The target is a CoA-binding protein from Burkholderia.

Target sequence: MTAISTDEVLRKILKRDCVIAVVGLSDKRYRPSYEAAAYMQQNGNRIVPLNSLLAATTVRGEPVHASLADARAALAAQGVEIGMVGVFRKSADLPPVADAAIKIAARSVWLQLGVVHGADAGKARAAGLDFVADRCVKIEHRRLFA

Starting binder sequence: MRVRIENELLFDVLIPIFWPDDIKVERTEDGELYYIVDPSVSEETRRRAFRRAEEALRRHGYDYLIEELRRHREEVEREVRRLERR

The predicted pose of the binder on its target:
Amino acid sequence: MTAISTDEVLRKILKRDCVIAVVGLSDKRYRPSYEAAAYMQQNGNRIVPLNSLLAATTVRGEPVHASLADARAALAAQGVEIGMVGVFRKSADLPPVADAAIKIAARSVWLQLGVVHGADAGKARAAGLDFVADRCVKIEHRRLFA
Amino acid sequence: MRVRIENELLFDVLIPIFWPDDIKVERTEDGELYYIVDPSVSEETRRRAFRRAEEALRRHGYDYLIEELRRHREEVEREVRRLERR
């Protein structure tokens, strides 16, 4: 079996998973979640903001949901499924995110640059999800599709 | 009270790396990129954050940006000292 390069995996995820739940999406322009979400939205992806503190508000024209489960339920009513779970929370808050991504049957989990969690990688992959850590989705998209 | 960032890739690395220490880097409406000097951020916190940024550049193959990062750090420290002198 020939090893698949990291770039091939990243391209697969970025082409396939165009409905992106953004865990920890901020309404503050200086936050990494906002910069990445704005970029991905401008490049044809749908952004699904998650932030319990901002629930029932709107960020970048999208309703903010309190949880992945709430977002999934709302999107299911529209016939839309979440593909990627993008995580912009600090590493200390990570443990439930892999479980939630598995529960909603997401296809990938993407942890932002500077966010690492080895234990979640094993769990996500054993459940059949693609798992990326310590990479900025904006940087990788620009590098791979520019 | 801000210090210009010239390279967009460097900016994109700094946002997530600086965020845990509440260090702000921002894009203006006209697209210019800045480090925002905040007097409440200690020298120790800045040193730690810039070290983490350098480490991130190395592990992702952006070693060619390290000299620029170090010059930017020097400029930030000069601006901090200028503000401390009133």

All structures and binding changes described here are computational predictions, not experimental observations.

The first step puts glycine in place of the binder's Met1, and the design is predicted to bind better. Neither residue makes steady contact with the target from this terminal position, so the contacts do not explain the gain. The edit is kept, and this design becomes the running best.

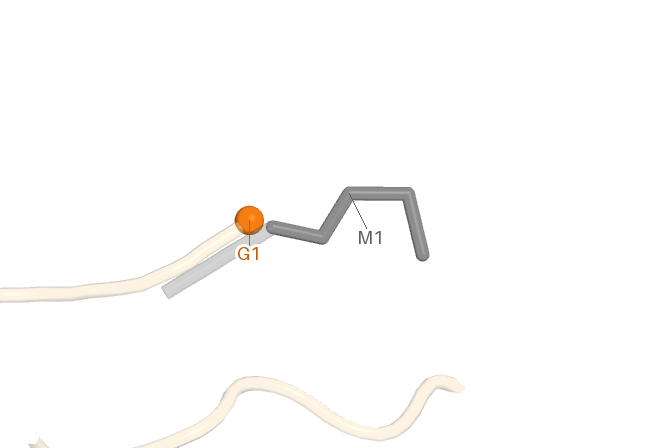
Glycine in place of Met1, with no target residue near enough to draw; close-ups show old side chains in gray, new ones in orange and target residues in blue. Dashes in these pictures mark polar contacts in a single prediction; the text counts only contacts that most of the models share.

With asparagine in place of His60, in helix 2, predicted binding is greatly reduced. The histidine rests against the target's Leu113, Asp134 and Arg135 and hydrogen bonds to both the side chain and backbone of Asp134. Asparagine only grazes these residues and Glu140, and the binder's Pro16 loses contact with target Gln112. The shorter amide probably cannot match the ring's reach and packing surface. His60 stays.

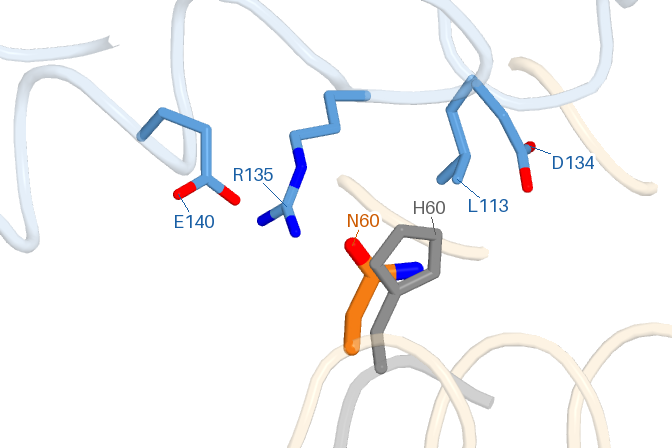
Asparagine in place of His60, with target Leu113, Asp134, Arg135 and Glu140.

The next step combines tyrosine in place of Ile15, lysine in place of Glu26 and phenylalanine in place of Tyr62, giving a much poorer predicted binder. In helix 1, Tyr15 keeps the isoleucine's contacts with target Pro32 and Glu35 and adds packing and backbone hydrogen bonds at Tyr30 and Arg31. Phe62 still meets target Ile139, but Lys26 leaves Tyr30. The binder's Pro16, Trp19 and Lys24 also lose contact with Pro32, Arg89 and Tyr30, respectively. The new hydrogen bonds apparently do not offset these losses, though no single edit can be blamed. None is kept.

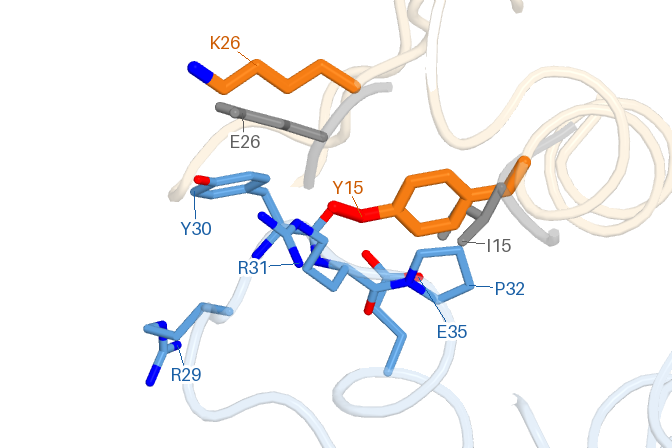
Tyrosine in place of Ile15 and lysine in place of Glu26, with target Arg29, Tyr30, Arg31, Pro32 and Glu35.

Isoleucine in place of Glu8, valine in place of Leu9 and serine in place of Asp12, all in helix 1, together reduce predicted binding sharply. In the running best, both acidic residues form salt bridges with target Lys138 and Arg142, while Leu9 and Asp12 lie against Ile139. The variant cannot be placed reliably on the target. Losing the negative charge opposite this basic patch is a plausible cause, but the edits' effects cannot be separated. All are discarded.

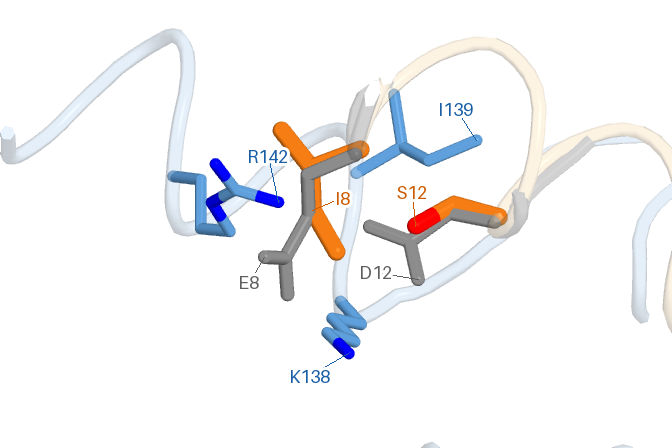
Isoleucine in place of Glu8 and serine in place of Asp12, overlaid on the earlier design's pose, with target Lys138, Ile139 and Arg142.

Serine in place of Arg27, in strand 2, yields a design predicted to bind far worse. The arginine forms a salt bridge with target Glu35, despite lying near the like charge of Lys138. Serine is too short and lacks the charge to replace that pairing, which may be why no dependable binding position emerges. Arg27 is retained.

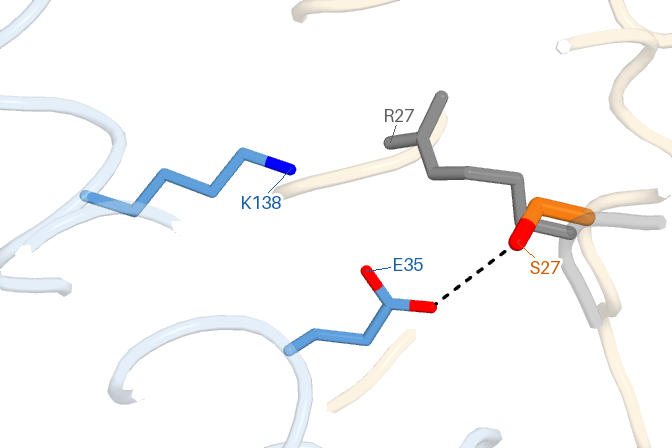
Serine in place of Arg27, with target Glu35 and Lys138.

Predicted binding also falls steeply with tryptophan in place of Glu8, and the edit is dropped. The modelled arrangement is too uncertain for new contacts to be read. Because Glu8 changes alone here, the result suggests that a large neutral ring cannot substitute for a carboxylate facing target Lys138 and Arg142.

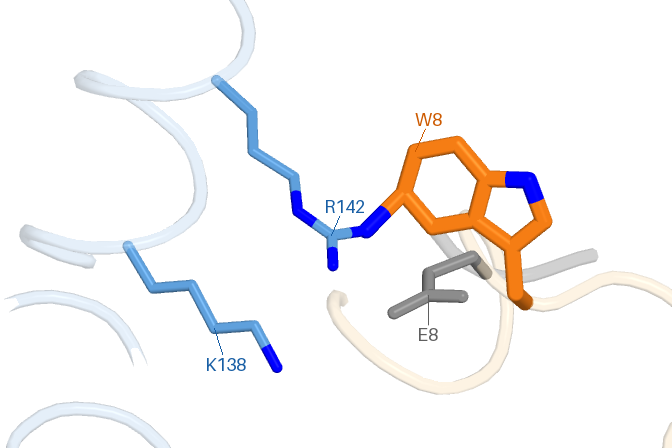
Tryptophan in place of Glu8, with target Lys138 and Arg142.

Glutamate in place of Arg59, in helix 2, makes a far poorer predicted binder. The arginine pairs with target Asp134, so reversing its charge would exchange attraction for repulsion. This is a likely explanation, although the variant's placement is too doubtful to confirm it. The running best keeps Arg59.

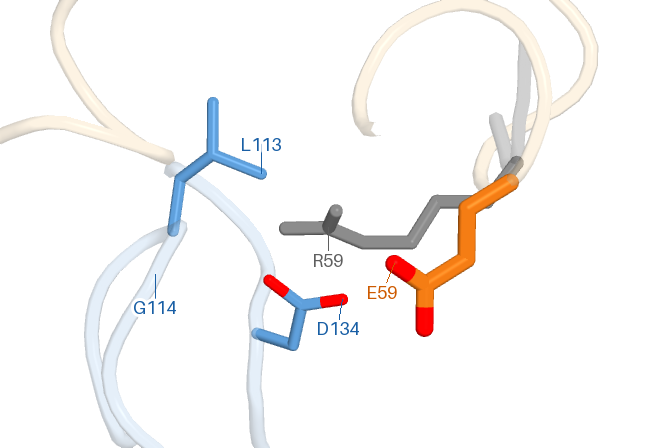
Glutamate in place of Arg59, overlaid on the earlier design's pose, with target Leu113, Gly114 and Asp134.

With asparagine in place of Glu26, in strand 2, predicted binding is essentially unchanged. Both side chains lie against target Tyr30, so this contact seems not to need a negative charge or the full length of glutamate. The edit is not carried forward.

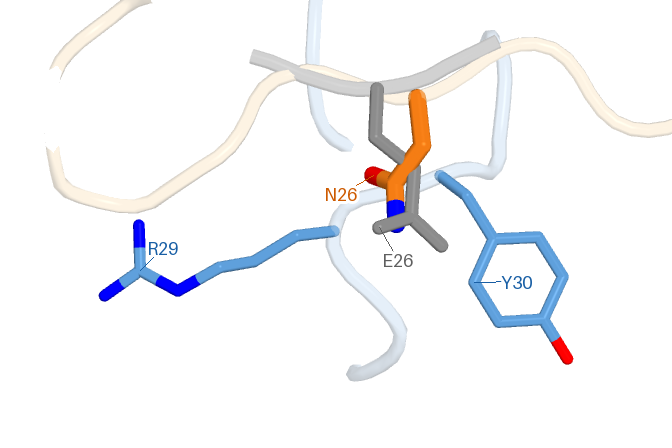
Asparagine in place of Glu26, with target Arg29 and Tyr30.

A design with methionine in place of Tyr62, in helix 3, is predicted to bind about as well as the running best. The tyrosine touches target Ile139, whereas methionine has no lasting contact with the target. The ring's contribution therefore appears small. Tyr62 remains.

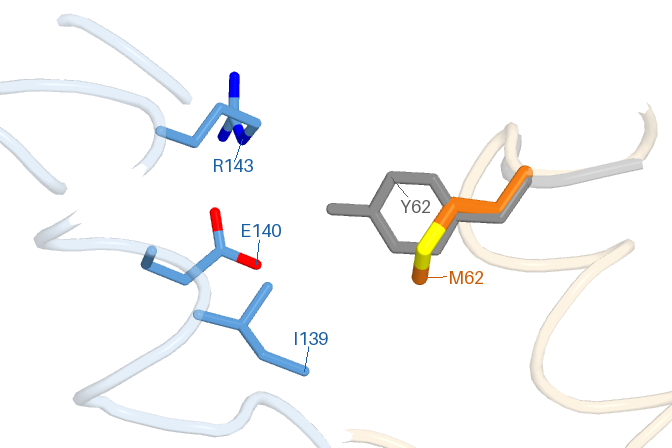
Methionine in place of Tyr62, with target Ile139, Glu140 and Arg143.

Glycine in place of Arg27 greatly reduces predicted binding and is rejected. As with serine, the group that pairs with target Glu35 is gone, and the binder's position becomes uncertain. Glycine may also loosen the strand, but the missing salt bridge is the explanation that fits both variants.

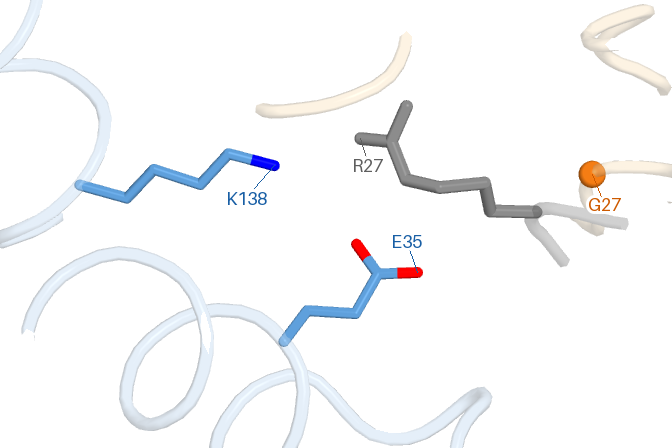
Glycine in place of Arg27, with target Glu35 and Lys138.

The following step introduces isoleucine in place of Glu26, glutamine in place of Arg27 and tryptophan in place of Tyr62, and the design is predicted to bind worse. Ile26 only brushes target Tyr30, Gln27 forms no stable contact, and Trp62 preserves the packing on target Ile139. The binder's Pro16 and His60 lose contact with Pro32 and Arg135, respectively. The decline is consistent with losing the Glu35 salt bridge, but is milder than with serine or glycine, and the accompanying edits leave its source open. The set is not adopted.

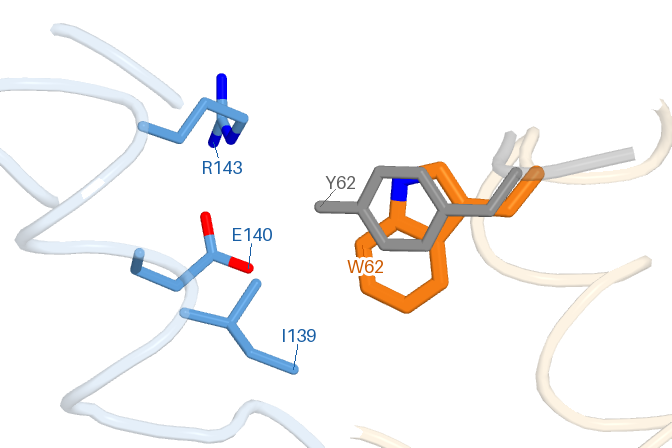
Tryptophan in place of Tyr62, with target Ile139, Glu140 and Arg143.

Leucine in place of Pro20, in helix 1, gives a better predicted binder. Proline scarcely reaches target Lys90, while leucine settles against both Lys90 and Gly114. The binder's Asp22 gains a salt bridge with Lys90 and its Ile15 extends to target Tyr30 and Arg31, although Glu8 loses its bridge to Arg142. The longer side chain and a helix relieved of a proline may both contribute. This design becomes the running best.

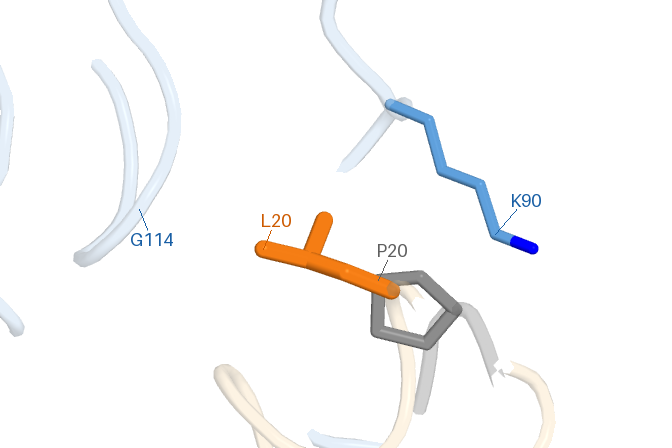
Leucine in place of Pro20, with target Lys90 and Gly114.

With tyrosine in place of Glu8, the design is predicted to bind much worse. The glutamate's remaining salt bridge, to target Lys138, disappears, and tyrosine finds no steady partner. The binder's Ile15 also slips from target Tyr30. Every replacement so far at position 8 removes the negative charge and accompanies a large predicted loss, suggesting that the charge matters. Glu8 stays.

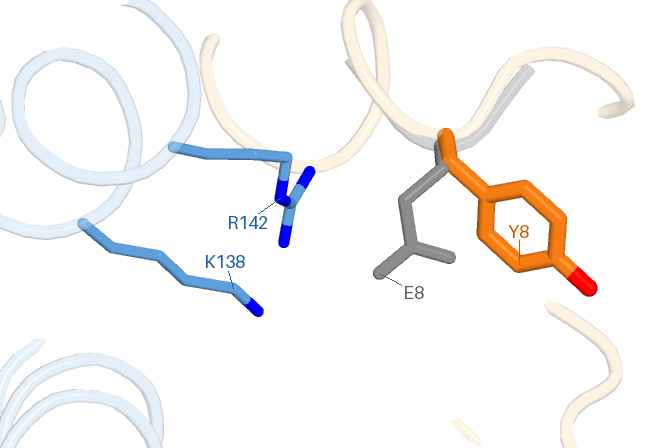
Tyrosine in place of Glu8, with target Lys138 and Arg142.

Glutamine in place of Leu20 leaves predicted binding about the same. It holds the contact with target Lys90 but not Gly114, and the binder's Glu8 recovers its salt bridge with Arg142. Since a polar residue serves comparably, the earlier gain may owe more to added reach or the removal of proline than to hydrophobicity. Leu20 is retained.

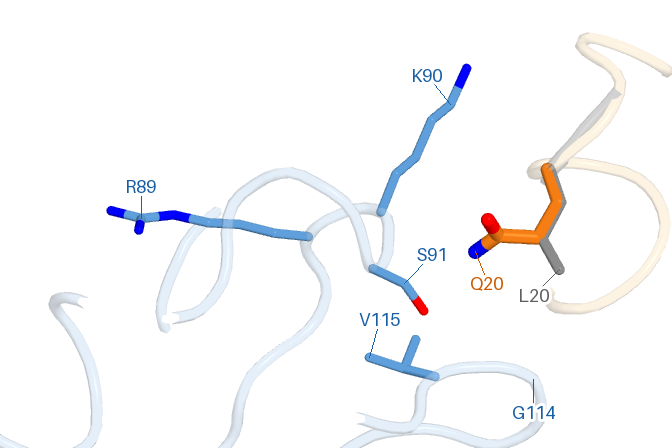
Glutamine in place of Leu20, with target Arg89, Lys90, Ser91, Gly114 and Val115.

Predicted binding is improved by a step combining alanine in place of Pro16, glycine in place of Thr28 and leucine in place of Glu84. In helix 1, Ala16 keeps the proline's contact with target Leu113 but gives up Pro32 and Gln112. Gly28, in strand 2, lightly touches target Arg29, which threonine did not, and position 84 in helix 3 remains clear of the target. The binder's Glu8 regains its packing and salt bridge with Arg142, while Leu20 leaves Lys90. Alanine may favor a more regular helix, but the gain cannot be assigned to one edit. All three enter the running best.

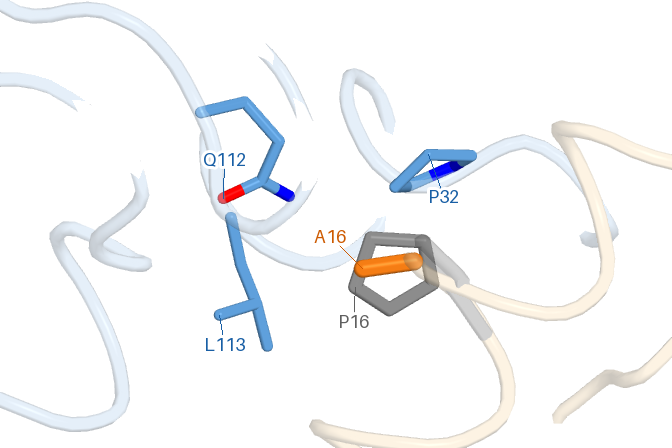
Alanine in place of Pro16, with target Pro32, Gln112 and Leu113.

Asparagine in place of Ala16, phenylalanine in place of Leu20 and arginine in place of Glu74 together make little difference to predicted binding. Asn16 adds target Cys136 to the Leu113 contact, and Phe20 reaches Lys90 and Val115 as well as Gly114. Position 74, in helix 3, engages the target in neither design. The broader contact brings no net predicted benefit, though opposing effects could be hidden. The running best stands.

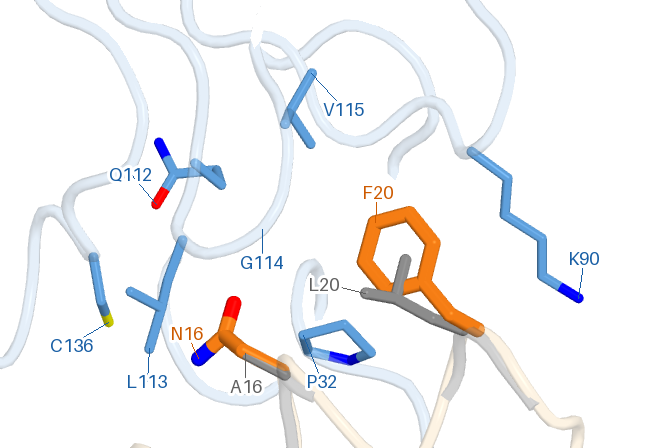
Asparagine in place of Ala16 and phenylalanine in place of Leu20, with target residues including Lys90, Leu113, Gly114, Val115 and Cys136.

Aspartate in place of Ile17, in helix 1, produces a much poorer predicted binder. Isoleucine packs against target Leu113, whereas aspartate makes no sustained contact, probably because a charged group is ill suited to that nonpolar surface. The binder's Leu20 returns to Lys90, but Trp19 loses target Phe88, and the salt bridges from Glu8 to Arg142 and from Asp22 to Lys90 break. Ile17 is kept.

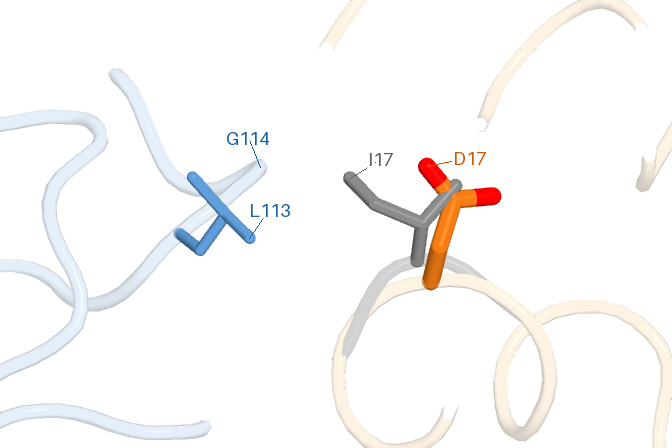
Aspartate in place of Ile17, with target Leu113 and Gly114.

With threonine in place of the binder's Glu29, in a loop, predicted binding holds roughly level. Either residue only skims the target's Arg29, which the binder's Glu26 now also contacts. Position 29 appears peripheral, and the edit is not taken up.

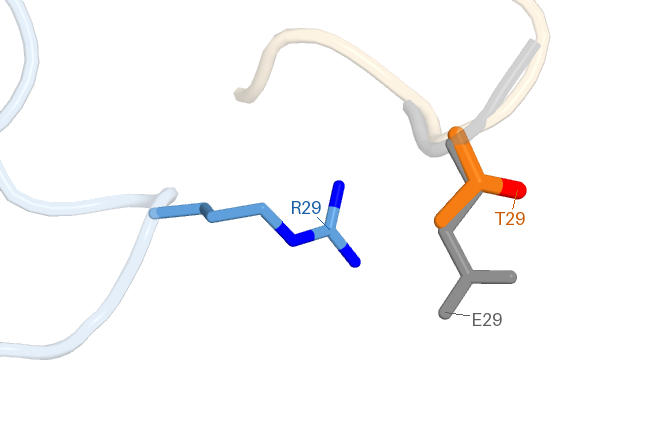
Threonine in place of binder Glu29, with target Arg29.

Leucine in place of Lys24, also in a loop, gives a design predicted to bind worse. Leucine lies against target Tyr30 just as lysine does, but the binder's Ile15 loses its contact with that ring. A branched side chain may disturb the local fit, though the contacts explain the decline only in part. Lys24 stays.

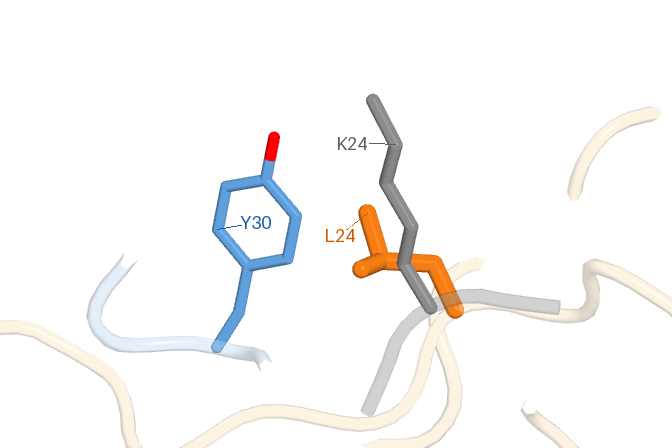
Leucine in place of Lys24, with target Tyr30.

The best design overall carries glycine in place of Met1, alanine in place of Pro16, leucine in place of Pro20, glycine in place of Thr28 and leucine in place of Glu84. It is predicted to bind far better than the starting design, and its interface is modelled with confidence.

Final binder sequence: GRVRIENELLFDVLIAIFWLDDIKVERGEDGELYYIVDPSVSEETRRRAFRRAEEALRRHGYDYLIEELRRHREEVEREVRRLLRR

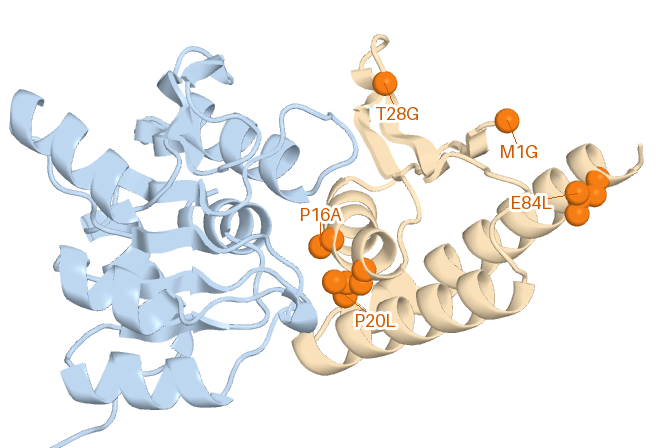
The final complex, with the target in pale blue, the binder in pale orange and side chains that differ from the start as orange spheres.

Against this target, the predictions favor a binder that matches charges around a nonpolar contact surface. Acidic side chains belong opposite target Lys138 and Arg142, with clear support for binder Glu8 and less direct support for Asp12. Arginines at binder positions 27 and 59 pair with target Glu35 and Asp134, and His60 supplies both packing and hydrogen bonds at Asp134. Target Leu113 is covered by the binder's Val13, Ala16 and Ile17, with a hydrophobic side chain favored at position 17. The binder's Trp19, never varied, spans target Arg31, Pro32 and Phe88 through Lys90, while Ile15 and Lys24 meet Tyr30.

Leucine or glutamine is preferred to proline at binder position 20, and positions 26, 29 and 62 tolerate some change. The predictions disfavor aromatic residues at position 8, small neutral residues at 27, charge reversal at 59, asparagine at 60, aspartate at 17 and leucine at 24. They favor preserving the charge pairs and close packing over simply adding contacts.